Fitting a nanobody to the helices and strands of a YCII-related domain

The chemical problem at this site was that charged and nonpolar surfaces lay side by side. The target, a YCII-related domain-containing protein, presented helices rich in arginine and glutamate next to strands bearing proline, glycine and leucine. A binder had to cover the nonpolar parts without burying polar groups that had no partner.

Target sequence: MTQSFFLIQYVQTGSNALREEKRGEHIAYRKGLGEALALAGPLLDDEGRPVGSVIILAAGSKADADRLATGDPFVEAGLLALESIKPMRIAAMVPPRP

Starting nanobody: EVQLVESGGGLVQPGGSLRLSCTASGMIFNILIMGWYRQAPGNQRELAATINSAGSTTYADSVKGRFTISRDKNTVYLQMNSLKPEDTAVYYCHLIFSDWGGITYEYWGQGTQVTVSS

The two are predicted to dock like this:
């Protein structure tokens, strides 16, 4: 079976207070993605400040990736805005050092 | 719950030194930035110093050469030398971290008073 991947970028929106209140729901949603969530992390500027968020999802189609990306409780609550979904292939992956 | 605990403030004469510390605790996966901001009465809160996860530092012009920020794991320090009356302010610890899912969060300490009196 061929596995397809999608690079998904978000920007964070809304208030820090609401984001903290709903943090547990978001973590539970992301953990519920299981093996479909291949990578997640913040995007940083040259000073190390966050400027966005990225995930890589395994999904059967771009439409399925969109459904998974926008099904996040943070998207419904106005705390994440979907910026882009791009199909991709993973050619190599080296685990980050501690 | 994420908490920031600050210490090290106090009263000092001009030319003196103080060392602030701030320890972050709770569900914190990956610290991106820690730092110190300060607020004098009647003024807006302003940057004093930051340190990022790569160890790069940023200082306000008014404190360069006198203040040194450093970090050991979840604790950030601010060494303040050659203190001046204009350094009198409440100093706030600042934290930006990401969870394992890549979402970032921002926290502030409750503040510690630094008073430099002639």

Numbering runs sequentially along each chain, with no antibody scheme. All structures and effects below are model predictions, and none was checked at the bench. The starting nanobody used mostly CDR3, with help from CDR1 and CDR2. Each mutant was made from, and compared with, the best design so far, called the template.

The first mutant had G to T at position 101 and T to Y at position 104, both in CDR3, and the pair seemed favorable to predicted binding. Binder T101 kept the glycine's backbone hydrogen bond to target R30, packed against target H26 and R30, and hydrogen bonded to H26. Binder Y104 kept the backbone bond to target Q12 but lost the side-chain one, and lay against target Q12, P50 and G52 instead of P42 and P50. An aromatic ring suits such a flat surface, although either substitution could have supplied the gain. Despite binder M27 and F97 losing contact with target R23, this became the template.

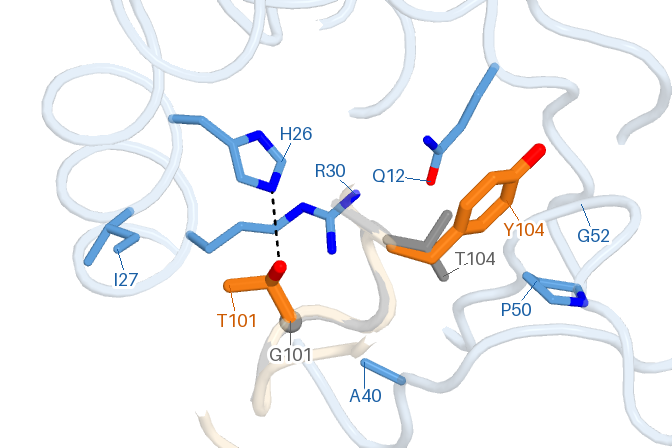
G to T at 101 and T to Y at 104 near target Q12, H26, R30 and P50, with old side chains gray, new ones orange and target residues blue. The close-ups each come from a single predicted structure, whose polar contacts are dashed; the text follows the consensus of the predictions, so the two can differ.

Compared with the template, a binder carrying F to S at position 29 in CDR1, plus G to S at 102 and Y to L at 104 in CDR3, showed a large loss of predicted affinity. No reliable pose emerged. Binder F29 had only grazed target R23, so I would suspect the CDR3 changes, which added bulk at the backbone bond to target S53 and removed the ring from target P50 and G52.

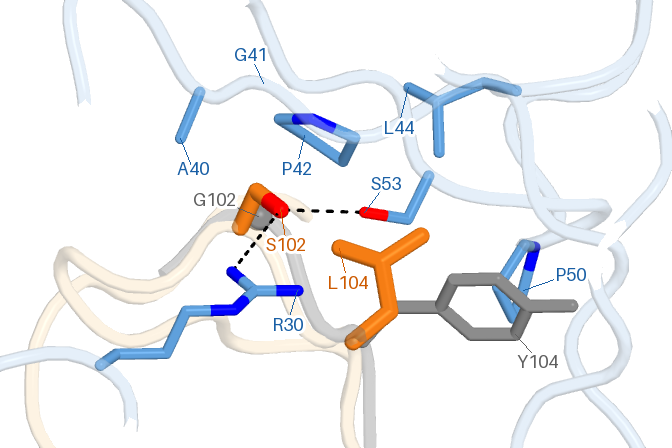
G to S at 102 and Y to L at 104 near target P42, P50 and S53.

With L to N at position 32 in CDR1 and Y to H at 104, the mutant was predicted to bind less strongly than the template. Binder L32 had covered target P42, L44 and P50, whereas the polar asparagine reached only P50. Binder H104 added a side-chain hydrogen bond to target Q12 but no longer touched G52. The new bond apparently did not repay the lost packing.

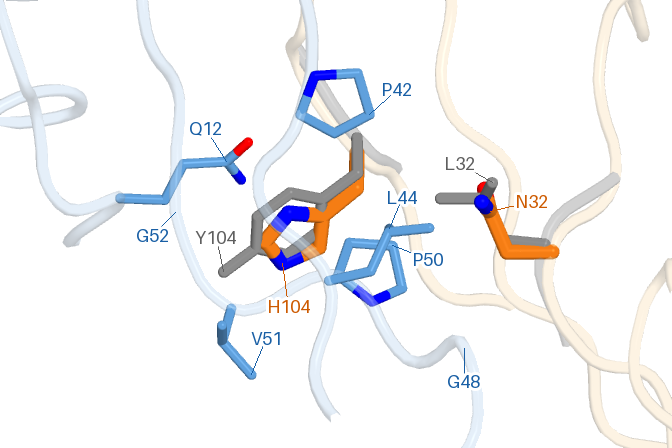
L to N at 32 and Y to H at 104 near target Q12, P42, L44 and P50.

In the mutant with I to Y at position 96, F to P at 97 and S to G at 98, predicted recognition was far poorer, with no dependable pose. Binder I96 and S98 had rested on target P50 and P42. Proline restricts a backbone and glycine loosens it, so this stretch of CDR3 may have lost its shape.

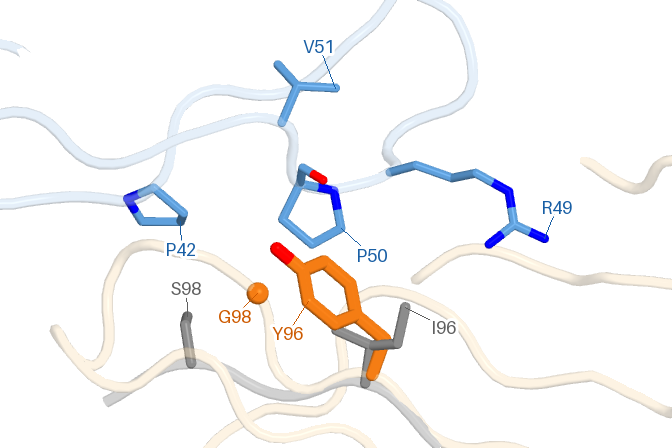
I to Y at 96 and S to G at 98, overlaid on the template's pose near target P42 and P50.

Placed in the template, W to Y at position 100 and G to F at 102 appeared strongly unfavorable to modelled binding, and the complex became uncertain. Binder W100 had lain against target R30 and K31, whose long side chains suit a broad ring. Tyrosine offered less surface, while phenylalanine may have crowded the binder's backbone bond to target S53.

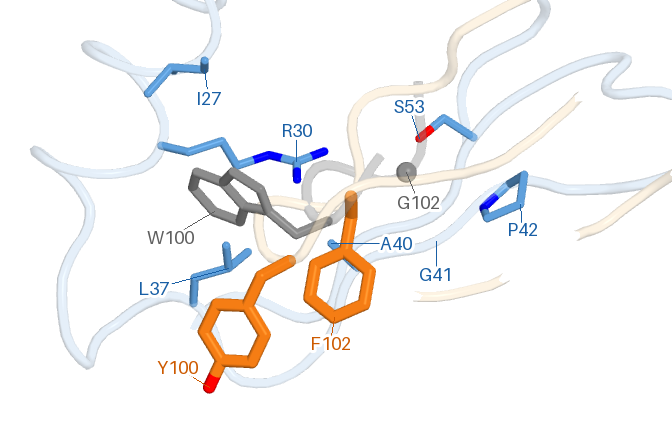
W to Y at 100 and G to F at 102 near target R30, P42 and S53.

A binder carrying L to P at position 32, I to V at 103 and Y to V at 104 showed a steep drop in computed affinity and no trustworthy pose. All were packing positions, with binder L32 and Y104 sharing target P50, and binder I103 meeting target H26, F74 and L80. Every replacement was smaller, but their costs could not be separated here.

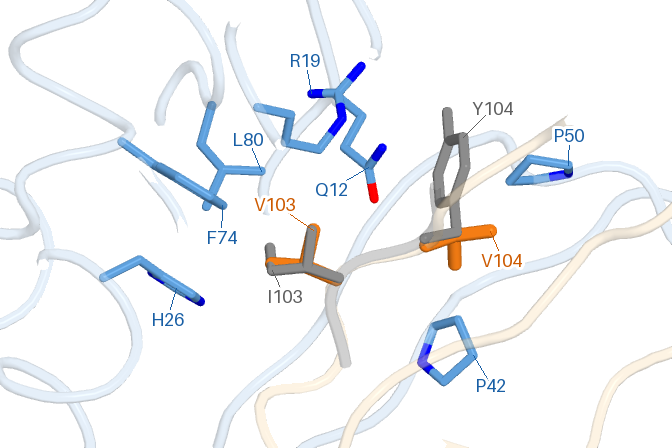
I to V at 103 and Y to V at 104 near target H26, P50, F74 and L80.

The mutant with T to L at position 57 in CDR2, S to A at 98 and I to V at 103 was predicted to bind more strongly, and it became the template. Binder position 57 had no steady target contact before or after. Binder A98 still touched target P42, now without a hydroxyl against that nonpolar ring, and binder V103 retained target H26, F74 and L80. Binder M27 and F97 regained target R23, and binder W100 reached target I27. The loops perhaps seated better, though no single substitution could be credited. Valine at 103 was evidently tolerable, pointing to positions 32 and 104 in the previous mutant.

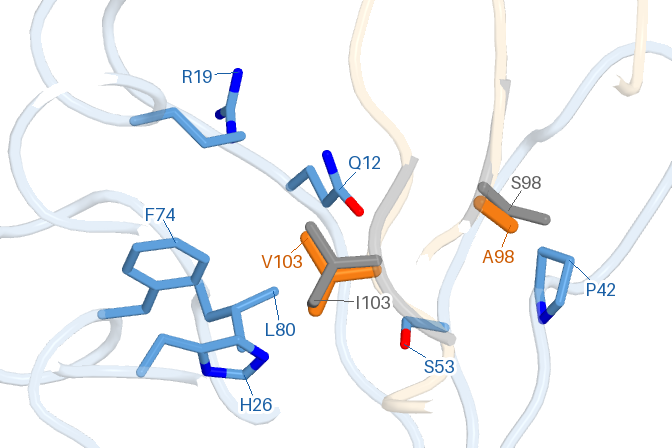
S to A at 98 and I to V at 103 near target H26, P42, F74 and L80.

With E to L at position 106 and Y to R at 107, late in CDR3, modelled recognition was much poorer and no pose was convincing. Binder E106 had hydrogen bonded to target N16, which a leucine side chain cannot do. Binder Y107 had both packed against and hydrogen bonded to target E20. Arginine might look like a natural partner for that glutamate, but nearby target R19 and R23 could have repelled it.

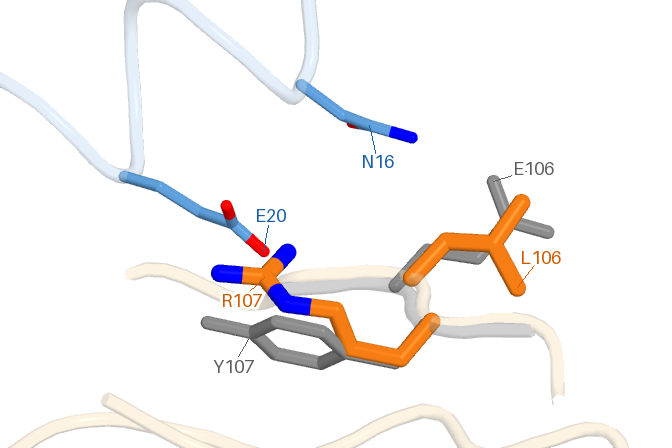
E to L at 106 and Y to R at 107, overlaid on the template's pose near target N16 and E20.

Together, F to D at position 29, S to K at 56 in CDR2 and Y to F at 107 seemed inconsequential for predicted binding. Neither residue at binder position 29 held a steady contact. Binder K56 formed a salt bridge to target E47 where serine had contributed none, while binder F107 stayed against target E20 without the hydrogen bond. Binder W100 slipped off target I27. The template was kept.

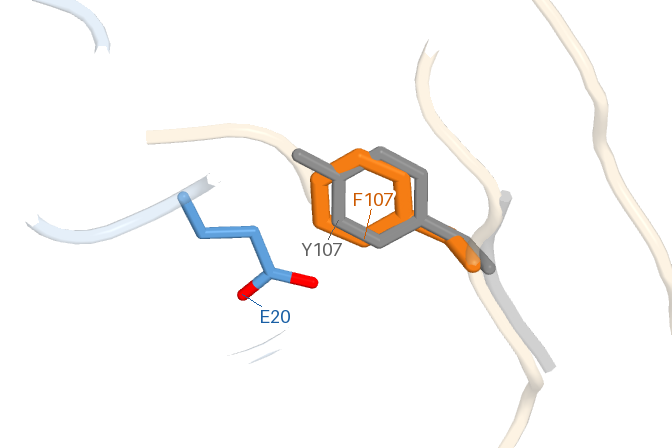
Y to F at 107 beside target E20.

A binder carrying only S to K at position 56 and Y to F at 107 showed essentially no change in predicted affinity. It made the same trade, gaining the bridge to target E47 and losing the bond to target E20. These may have cancelled, or both may have been worth little, as is common for exposed polar contacts. The comparison also suggested that position 29 hardly mattered.

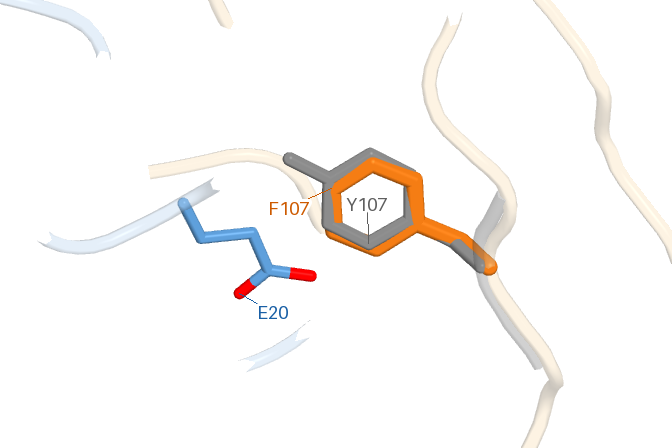
Y to F at 107 and target E20 in the double mutant.

With I to L at position 96, G to W at 102 and Y to R at 104, the mutant was expected to bind far less strongly, and its placement was unresolved. Leucine reshaped the binder's contact with target P50 and arginine brought charge to the same nonpolar spot. Tryptophan probably lacked room where the binder's glycine had approached target S53.

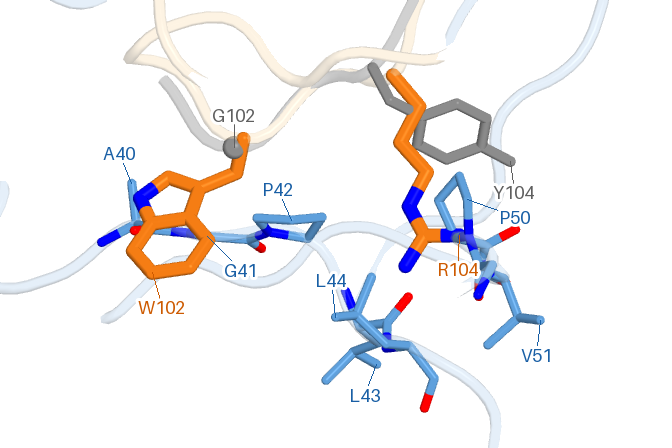
G to W at 102 and Y to R at 104, overlaid on the template's pose near target G41, P42 and P50.

In the mutant with L to S at position 32, D to N at 99 in CDR3 and Y to Q at 104, computed recognition fell sharply, leaving no reliable pose. The template's D99 had formed a salt bridge with target R23, which neutral asparagine could not reproduce. The other substitutions put polar groups where the binder had covered target P50, so several causes were plausible.

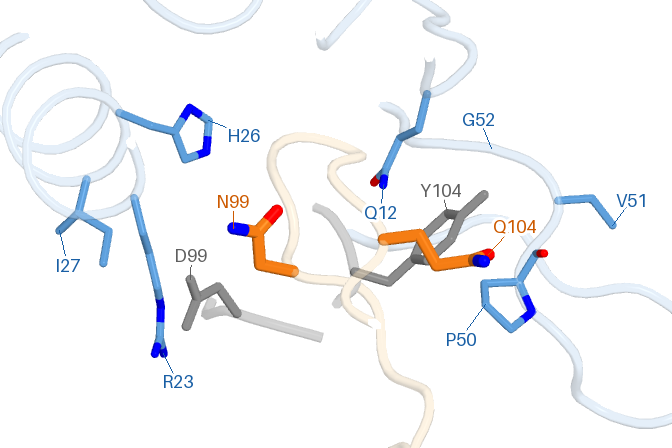
D to N at 99 and Y to Q at 104, overlaid on the template's pose near target Q12, R23 and P50.

Introducing D to W at position 99 and Y to F at 104 appeared very unfavorable to predicted binding, and the model could not settle on a complex. Phenylalanine preserved the ring that had covered target P50 and G52. Swapping the acidic partner of target R23 for a bulky indole was the likelier problem, although a role for the tyrosine hydroxyl was not excluded.

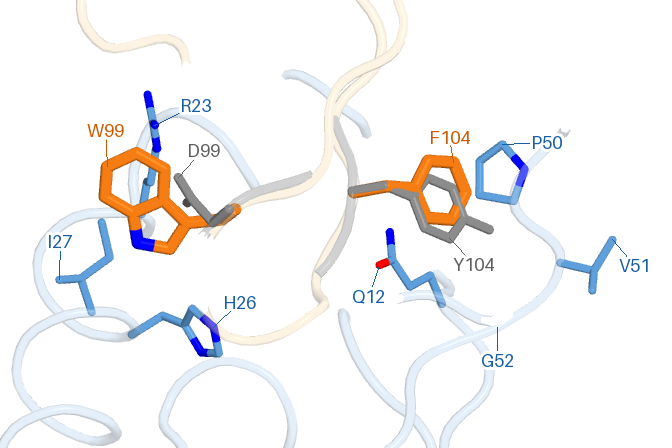
D to W at 99 and Y to F at 104, overlaid on the template's pose near target R23, P50 and G52.

A binder carrying I to L at position 33 in CDR1 and Y to W at 105 in CDR3 showed a large loss of modelled affinity. Binder L33 met target R49 as isoleucine had. Binder W105 kept the tyrosine's contacts with target R19 and R23 and added E20 and F74. However, binder M27 and F97 lost their hold on target R23, and binder V103 left target L80. The larger ring may have gained its contacts by displacing its neighbors.

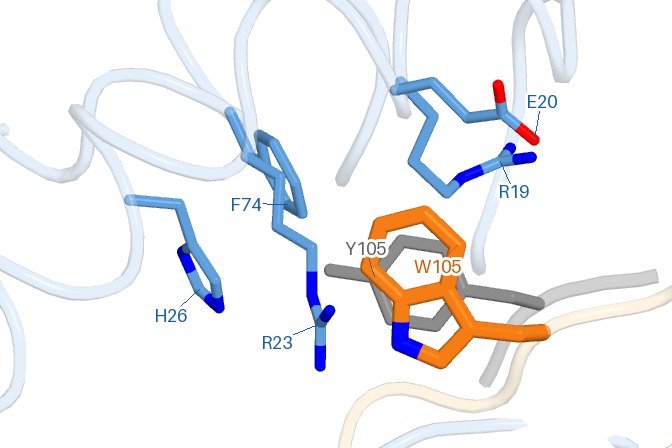
Y to W at 105 among target R19, E20, R23 and F74.

With F to S at position 97 and G to S at 102, the mutant was predicted to bind more weakly than the template. Binder S97 lost the phenylalanine's packing on target R23. Binder S102 kept the backbone bond to target S53, added a side-chain bond to it and touched target A40 and G41, so serine could fit. Binder M27 also lost its bond to target R23, and binder W100 left target I27, suggesting that a looser grip on the helix outweighed the additions.

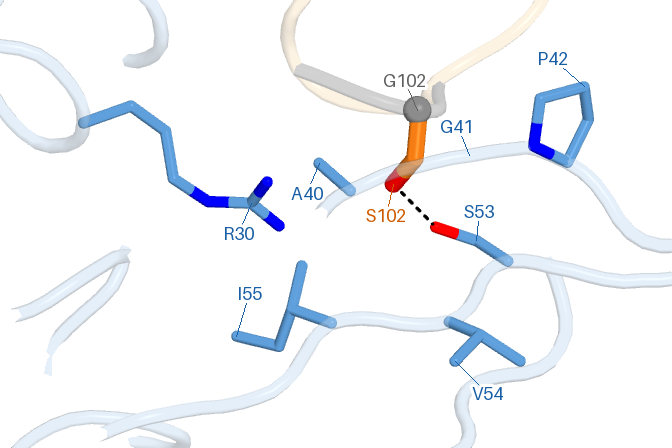
G to S at 102 near target A40, G41 and S53.

In the mutant with W to E at position 100, V to R at 103 and Y to V at 104, predicted recognition was far poorer, without a credible pose. Glutamate complemented the charge of target R30 and K31 but lacked the tryptophan's surface. Arginine was an awkward match for target F74 and L80, and valine probably could not span target P50 and G52.

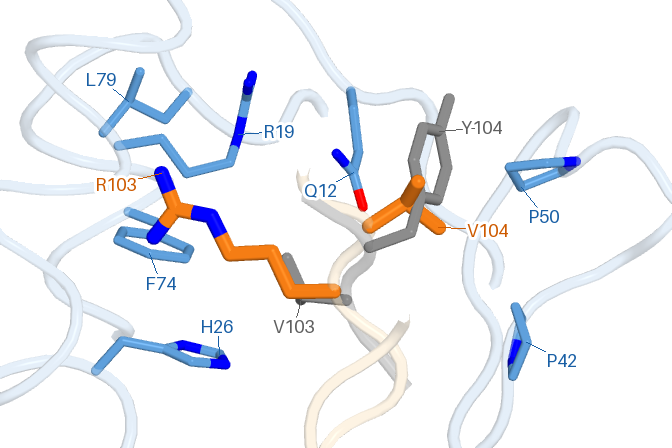
V to R at 103 and Y to V at 104, overlaid on the template's pose near target H26, P50 and F74.

Finally, I to S at position 33 and D to Y at 99 seemed highly unfavorable to computed binding, again with no dependable pose. Serine shortened the binder side chain that had lain against target R49, and tyrosine removed the charge paired with target R23. Every replacement of binder D99 had accompanied a large predicted loss, though always alongside other substitutions.

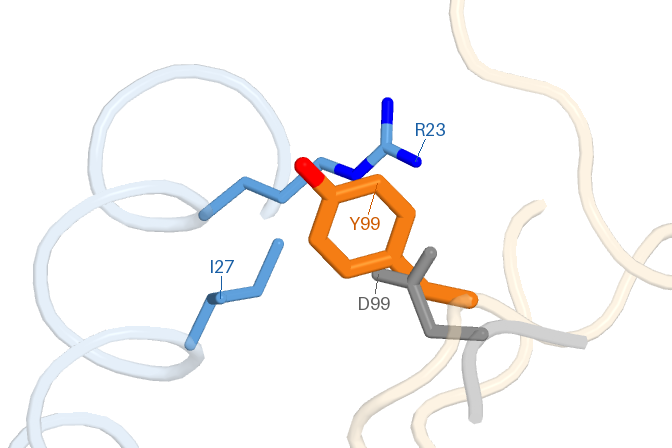
D to Y at 99, overlaid on the template's pose near target R23 and I27.

The best design was therefore the template carrying T to L at 57, S to A at 98, G to T at 101, I to V at 103 and T to Y at 104. It had a confidently modelled interface and was predicted to bind far better than the starting nanobody.

Final sequence: EVQLVESGGGLVQPGGSLRLSCTASGMIFNILIMGWYRQAPGNQRELAATINSAGSLTYADSVKGRFTISRDKNTVYLQMNSLKPEDTAVYYCHLIFADWTGVYYEYWGQGTQVTVSS

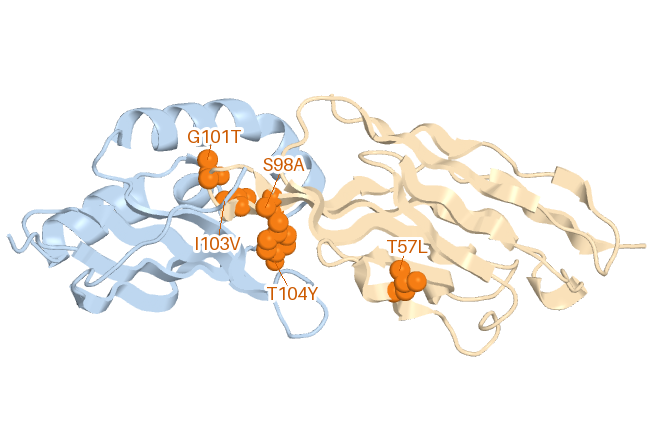
The final complex, with the target pale blue, the binder pale orange and side chains differing from the start as orange spheres.

Overall, the predictions favored nonpolar cover over the target's strands: binder L32, I96 and a small A98 around target P42, L44 and P50, with Y104 across P50 and G52. Along the helices they favored binder W100 against target I27, R30 and K31, T101 at target H26, and a compact V103 at target F74 and L80. Target R23 was best served by an acidic binder D99, with M27, F97 and Y105 packed around it. Binder G102 and Y104 supplied backbone bonds to target S53 and Q12, while E106 and a ring at 107 met target N16 and E20.

Since substitutions came in groups, the cautions are inferences. The predictions argued against bulk at binder 102, a larger ring at 105, losing the charge at 99, and shrinking or adding polarity to 32 and 104. Extra hydrogen bonds and salt bridges brought no predicted gain in mutants that also gave up established contacts.